Student: How does a nanobody grip a surface where greasy side chains, which favor burial, lie beside lysine and arginine, which favor water or an opposite charge? That is the problem at this largely helical site on HicA, the toxin of a toxin-antitoxin pair.

The target sequence is: MSVQKRKRELLRLAQAICPAATIEHSGHHLQITIRGPNGSRKVFCASTAGDHRDTKNIKRDILGAARATGLIAVNNNDRT

The starting nanobody is: EVQLVESGGGLVQAGGSLRLSCVASGITIGDDINAWYRQPPGNERDWVATIVDDGTVLADSVKGRFTVSRDNAKNTLYLQMNSLEPEDTATYYCWDSEADIWGQGTLVTVSS

Tutor: It has to cover nonpolar surface without stranding the charges. All structures and outcomes here are computed predictions, with no experiment to confirm them. Numbering runs sequentially along each chain and follows no antibody scheme.

Student: Does the T56→Q + S97→Y + E98→D variant retain, exceed or fall short of the starting design's binding?

Tutor: It is predicted to exceed it, and becomes the parent sequence. In CDR3, S97 only grazes the target, whereas Y97 lies against target R12, L13 and A16, hydrogen bonding through its own backbone to R12 and also to the backbone of L13. D98 loses the salt bridge from E98 to target K59, and Q56 in CDR2 loses the backbone hydrogen bond from T56 to target A73. The pose shifts too, bringing binder I33 onto target A16 and breaking the salt bridge between binder D32 and target K59. The tyrosine plausibly outweighs the losses, but the edits come together, so none earns sole credit.

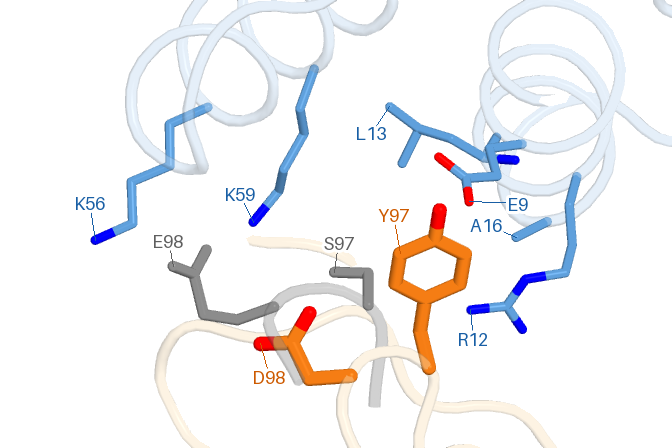
S97→Y and E98→D near target E9, R12, L13, A16 and K59, with old side chains gray, new ones orange and target residues blue. Each close-up shows one of several predicted models, with close polar atoms joined by dashes; the text goes by what most predictions agree on, which may be fewer bonds.

Student: Judge the T50→I + V57→L + Y97→R variant: does binding drop?

Tutor: Yes, predicted binding drops sharply, and no reliable pose emerges. In the parent sequence, CDR2's T50 hydrogen bonds to the backbone of target A16, and V57 rests on target L71 and I72. Isoleucine lacks the hydroxyl, leucine needs more room, and arginine would put a positive charge beside target R12. Any of these could be responsible.

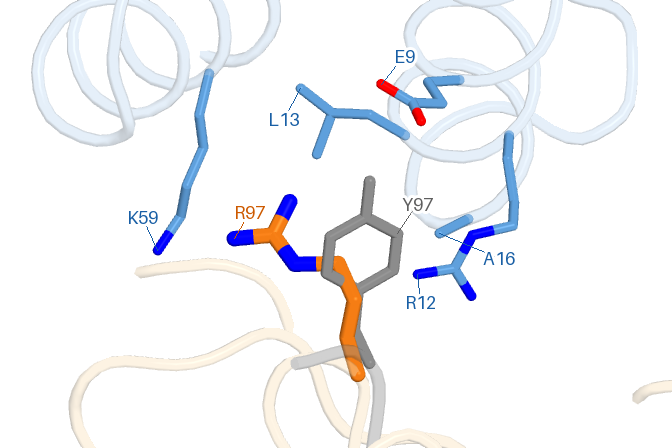
Y97→R laid onto the earlier design's pose, near target E9, R12, L13, A16 and K59.

Student: Rate Q56→T as a modification to binding.

Tutor: Harmful, most likely, so Q56 stays. The glutamine brushes target L71 and I72, while the threonine brushes I72 and A73 without recovering its original backbone hydrogen bond. Such faint contacts do not explain the predicted loss.

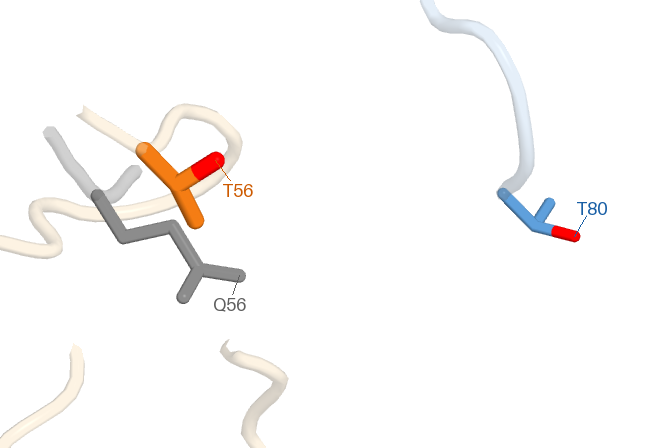
Q56→T, shown with target T80.

Student: Which direction does binding move with D32→P?

Tutor: Steeply downward in the prediction, with no dependable placement of the nanobody. D32 in CDR1 now only skims target K59, so there is little direct contact to lose. Proline restricts the backbone and removes its amide hydrogen, which may distort the loop carrying the neighboring I33.

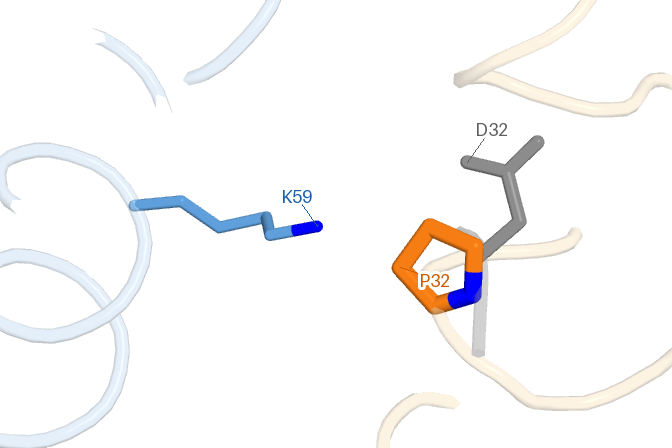
D32→P, shown with target K59.

Student: Does T50→V + V52→L + Y97→F retain, exceed or fall short of the parent sequence's binding?

Tutor: It falls far short, as modelled, and its pose is uncertain. Valine removes the hydroxyl that T50 offers the backbone of target A16. Leucine enlarges CDR2's V52 where it meets target L63, and phenylalanine keeps the ring of Y97 without its hydroxyl. Each edit looks conservative, but lost polar contacts or crowding could matter, and this variant cannot separate them.

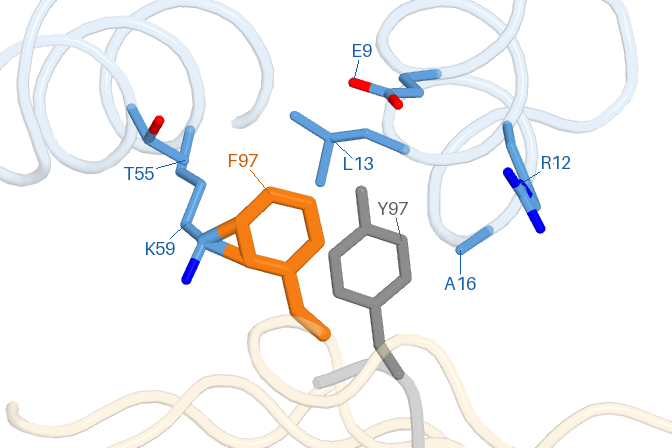
Y97→F near target E9, R12, L13, A16 and K59.

Student: Judge the V57→A variant: does binding drop?

Tutor: No, it is predicted to climb, and A57 joins the parent sequence. Valine touches target L71 and I72, whereas alanine keeps only L71. Less contact does not itself explain a gain. Perhaps the smaller side chain lets CDR2 settle more comfortably against this target loop.

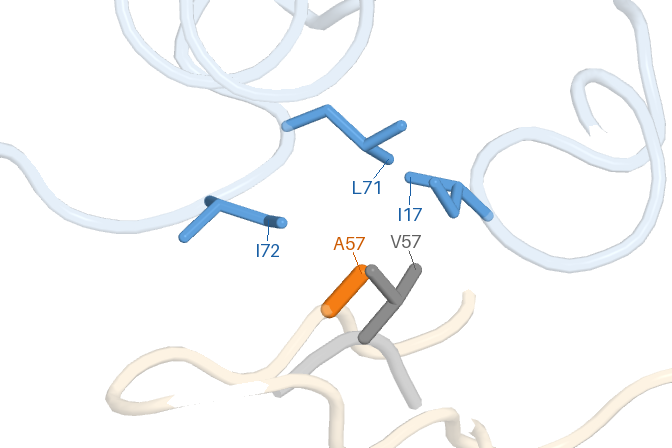
V57→A near target I17, L71 and I72.

Student: How would you rate Y97→W?

Tutor: Very harmful, most likely, and the prediction settles on no clear complex. In the parent sequence, Y97 hydrogen bonds with target R12 and nestles against R12, L13 and A16. Tryptophan is aromatic too, but its larger ring system and differently placed donor may not fit this face of the helix.

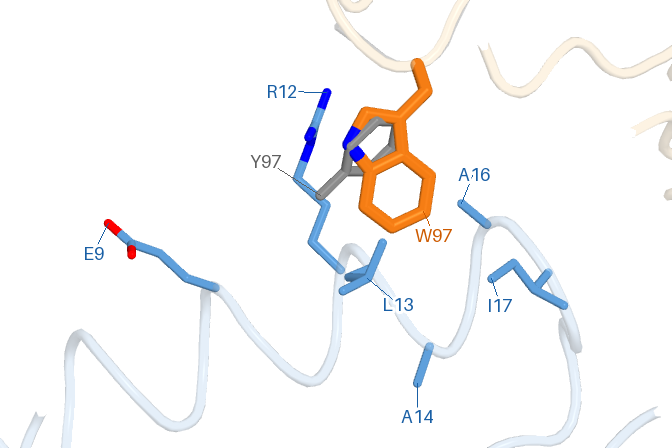
Y97→W laid onto the earlier design's pose, near target E9, R12, L13, A16 and I17.

Student: Which way does binding move with N34→T + Q56→T + L58→Y?

Tutor: Upward, by the prediction, and all three edits enter the parent sequence. Position 34 in CDR1 has no lasting target contact before or after, and position 58 in CDR2 only grazes target L71 either way. T56, however, regains the backbone hydrogen bond with target A73. Earlier, Q56→T alone is unfavorable and lacks that bond, so its value seems to depend on its surroundings, now including A57, T34 and Y58. No single edit can claim the gain.

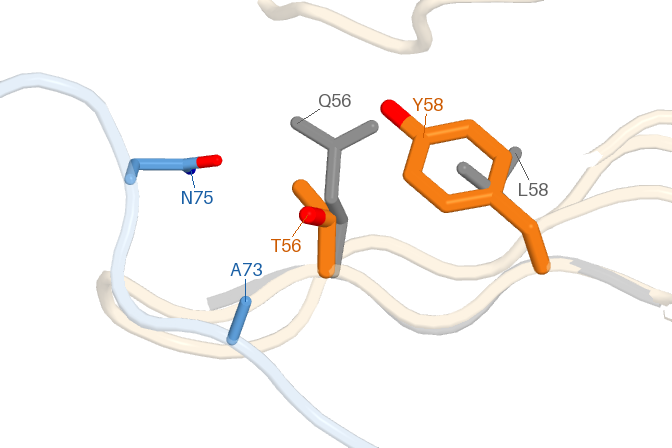
Q56→T and L58→Y, shown with target A73 and N75.

Student: Does D53→E + T56→R + Y97→F retain, exceed or fall short of this parent sequence's binding?

Tutor: It is expected to fall far short, with no trustworthy pose. D53 in CDR2 forms a salt bridge with target K59, and glutamate keeps the charge but lengthens the reach. Arginine adds bulk and positive charge where T56 pairs with target A73, while position 97 again loses its hydroxyl. Both variants containing F97 fare badly, which casts suspicion on it without isolating it.

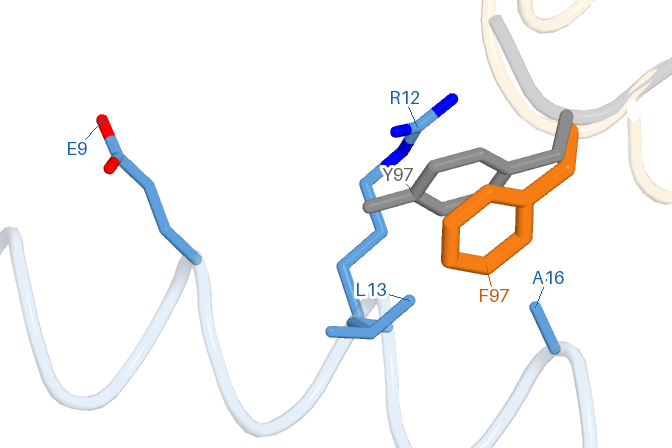
Y97→F laid onto the earlier design's pose, near target E9, R12, L13 and A16.

Student: Judge the D100→F variant: does binding drop?

Tutor: Yes, computed binding drops heavily, and the nanobody finds no convincing position. D100 in CDR3 forms a salt bridge with target R12. Phenylalanine offers no negative charge, so the loss of that pairing is a likely cause.

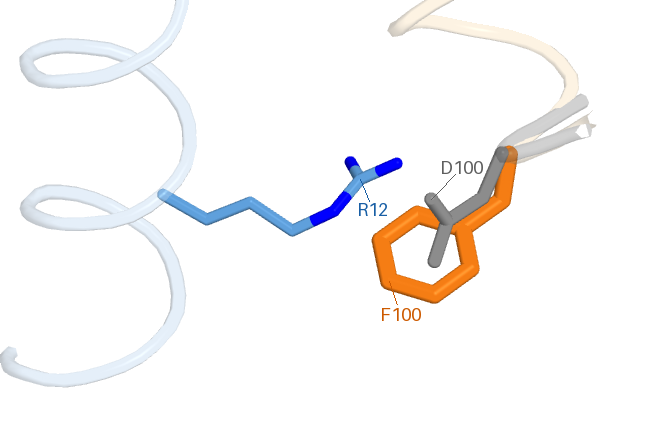
D100→F laid onto the earlier design's pose, beside target R12.

Student: Rate D100→Y as a modification.

Tutor: Strongly harmful, most likely. The modelled tyrosine does lean against target R12, but the salt bridge is gone, as is the one between binder D53 and target K59. Together with the phenylalanine variant, this suggests that an aromatic ring cannot stand in for the carboxylate, even when it reaches the arginine.

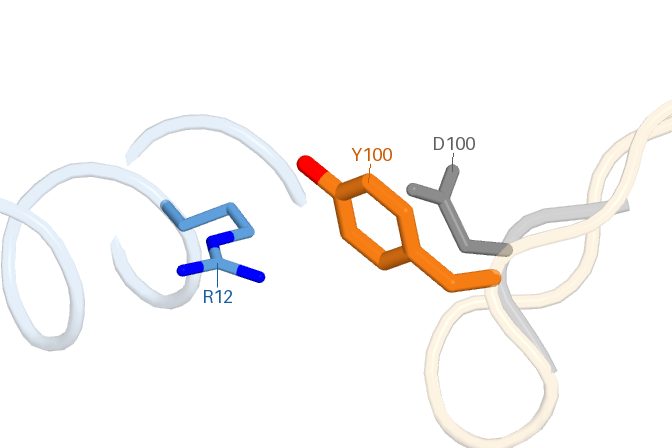
D100→Y beside target R12.

Student: Which direction does binding move with D31→N?

Tutor: Nowhere; predicted binding stays about flat, and the parent sequence keeps D31. Aspartate and asparagine at this CDR1 position both just skim target K59. A charge that forms no salt bridge here appears to contribute little.

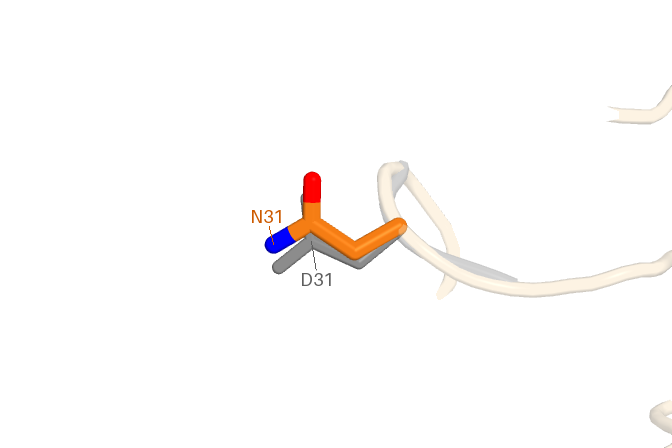
D31→N, with no target residue close enough to be drawn.

Student: Does I51→H + T56→Y + D100→Y retain, exceed or fall short of the parent sequence's binding?

Tutor: It falls far short in the prediction, leaving the pose unresolved. I51 in CDR2 has no consistent target contact, though histidine might disturb the nanobody's own packing. Tyrosine at 56 adds bulk where the backbone pairs with target A73. D100→Y removes the salt bridge to target R12 and is very damaging alone, so little can be concluded about the other two edits.

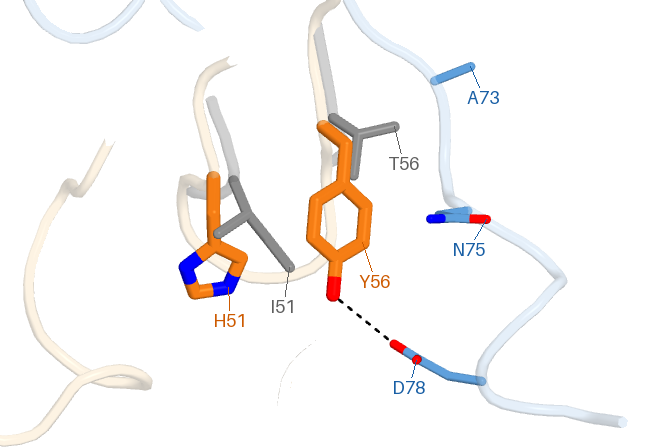
T56→Y and I51→H, shown with target A73, N75 and D78.

Student: Judge the D54→S variant: does binding drop?

Tutor: No, it is predicted to hold roughly steady, and the parent sequence is unchanged. D54 in CDR2 makes a salt bridge with target R67 and a backbone-to-backbone hydrogen bond with target N75. Serine gives up the former and keeps the latter. This salt bridge seems dispensable, perhaps because water satisfies the arginine about as well.

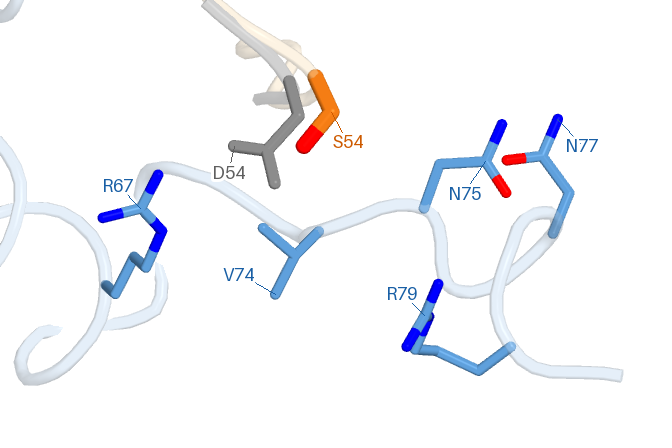
D54→S near target R67, V74, N75, N77 and R79.

Student: How would you rate I51→L + D53→P + D100→S?

Tutor: Severely harmful, most likely, with no well-defined complex predicted. The variant removes the carboxylates that pair with target K59 and R12, and proline may also bend CDR2. Leucine alters a position without steady target contact. Lost charge pairing is a reasonable explanation, though the blame cannot be apportioned.

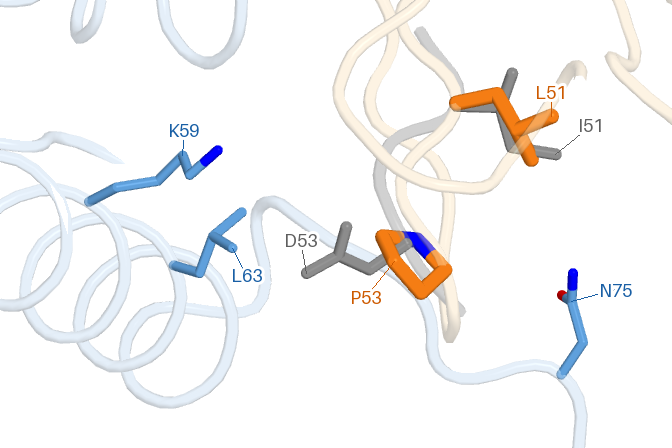
D53→P and I51→L near target K59, L63 and N75.

Student: Which way does binding move with Y97→D?

Tutor: Far downward, as computed, and the binding geometry becomes uncertain. Aspartate is too short to cover target R12, L13 and A16 as the tyrosine does. It might attract the arginine, but would probably put a charge against nonpolar surface.

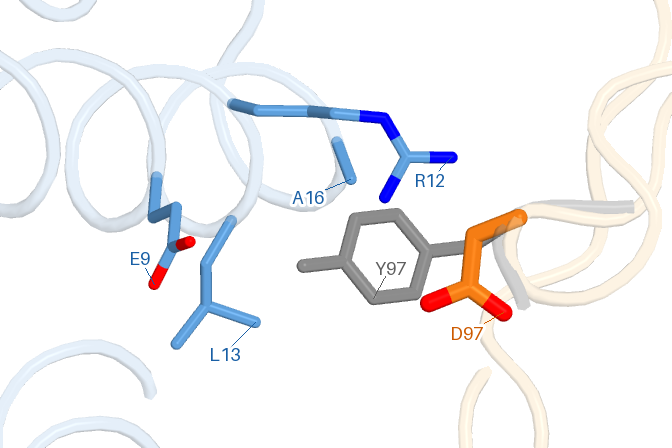
Y97→D laid onto the earlier design's pose, near target E9, R12, L13 and A16.

Student: Does I33→T + G55→A + Y58→S retain, exceed or fall short of the parent sequence's binding?

Tutor: It is predicted to fall far short, without a credible pose. I33 sits against target A16, I17 and K59, and threonine is smaller and more polar. G55 in CDR2 runs lightly along target I72 through N75, where alanine could crowd or strain the turn. Serine removes a ring that only brushes target L71. Any of the three could contribute.

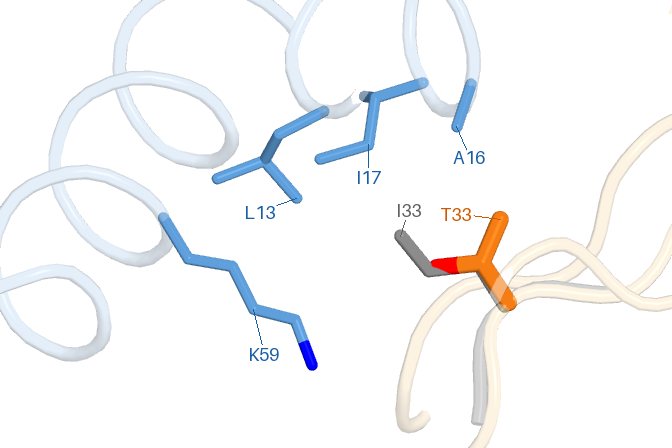
I33→T laid onto the earlier design's pose, near target L13, A16, I17 and K59.

Student: Which design comes out best overall?

Tutor: The one carrying N34→T + V57→A + L58→Y + S97→Y + E98→D, with position 56 back at threonine. Its predicted binding is far better than the starting design's, and its interface is modelled with confidence.

Its sequence is: EVQLVESGGGLVQAGGSLRLSCVASGITIGDDITAWYRQPPGNERDWVATIVDDGTAYADSVKGRFTVSRDNAKNTLYLQMNSLEPEDTATYYCWDYDADIWGQGTLVTVSS

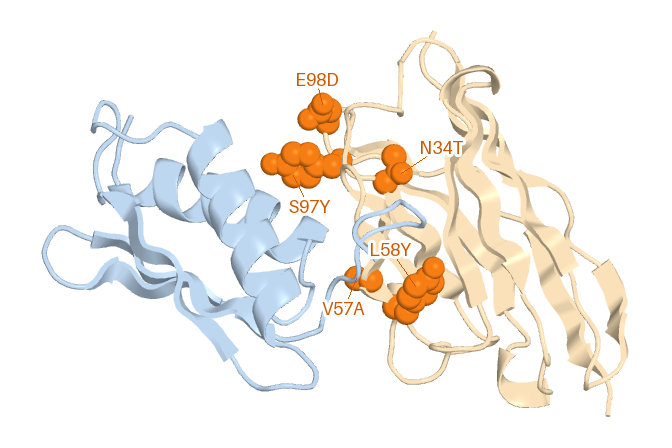
The whole final complex, with the target pale blue, the binder pale orange and side chains that differ from the start as orange spheres.

Student: What does this target want from a binder?

Tutor: The predictions favor tyrosine at binder position 97, covering target R12, L13 and A16, and aspartate at 100, pairing with R12. Single edits support both. Around them, the model places nonpolar binder residues: I33 and W95 on target A16, W47 on target P19, and V52 on target L63. Binder D53 pairs with target K59, although none of these supporting contacts is tested alone.

Along the target's loop, the predictions favor a small alanine at 57 against L71, with binder D54 and T56 bonding backbone to backbone with target N75 and A73. The charges at binder 31 and 54 each appear optional. The changes they disfavor most clearly are proline at 32, tryptophan or aspartate at 97, and an aromatic ring in place of the acid at 100.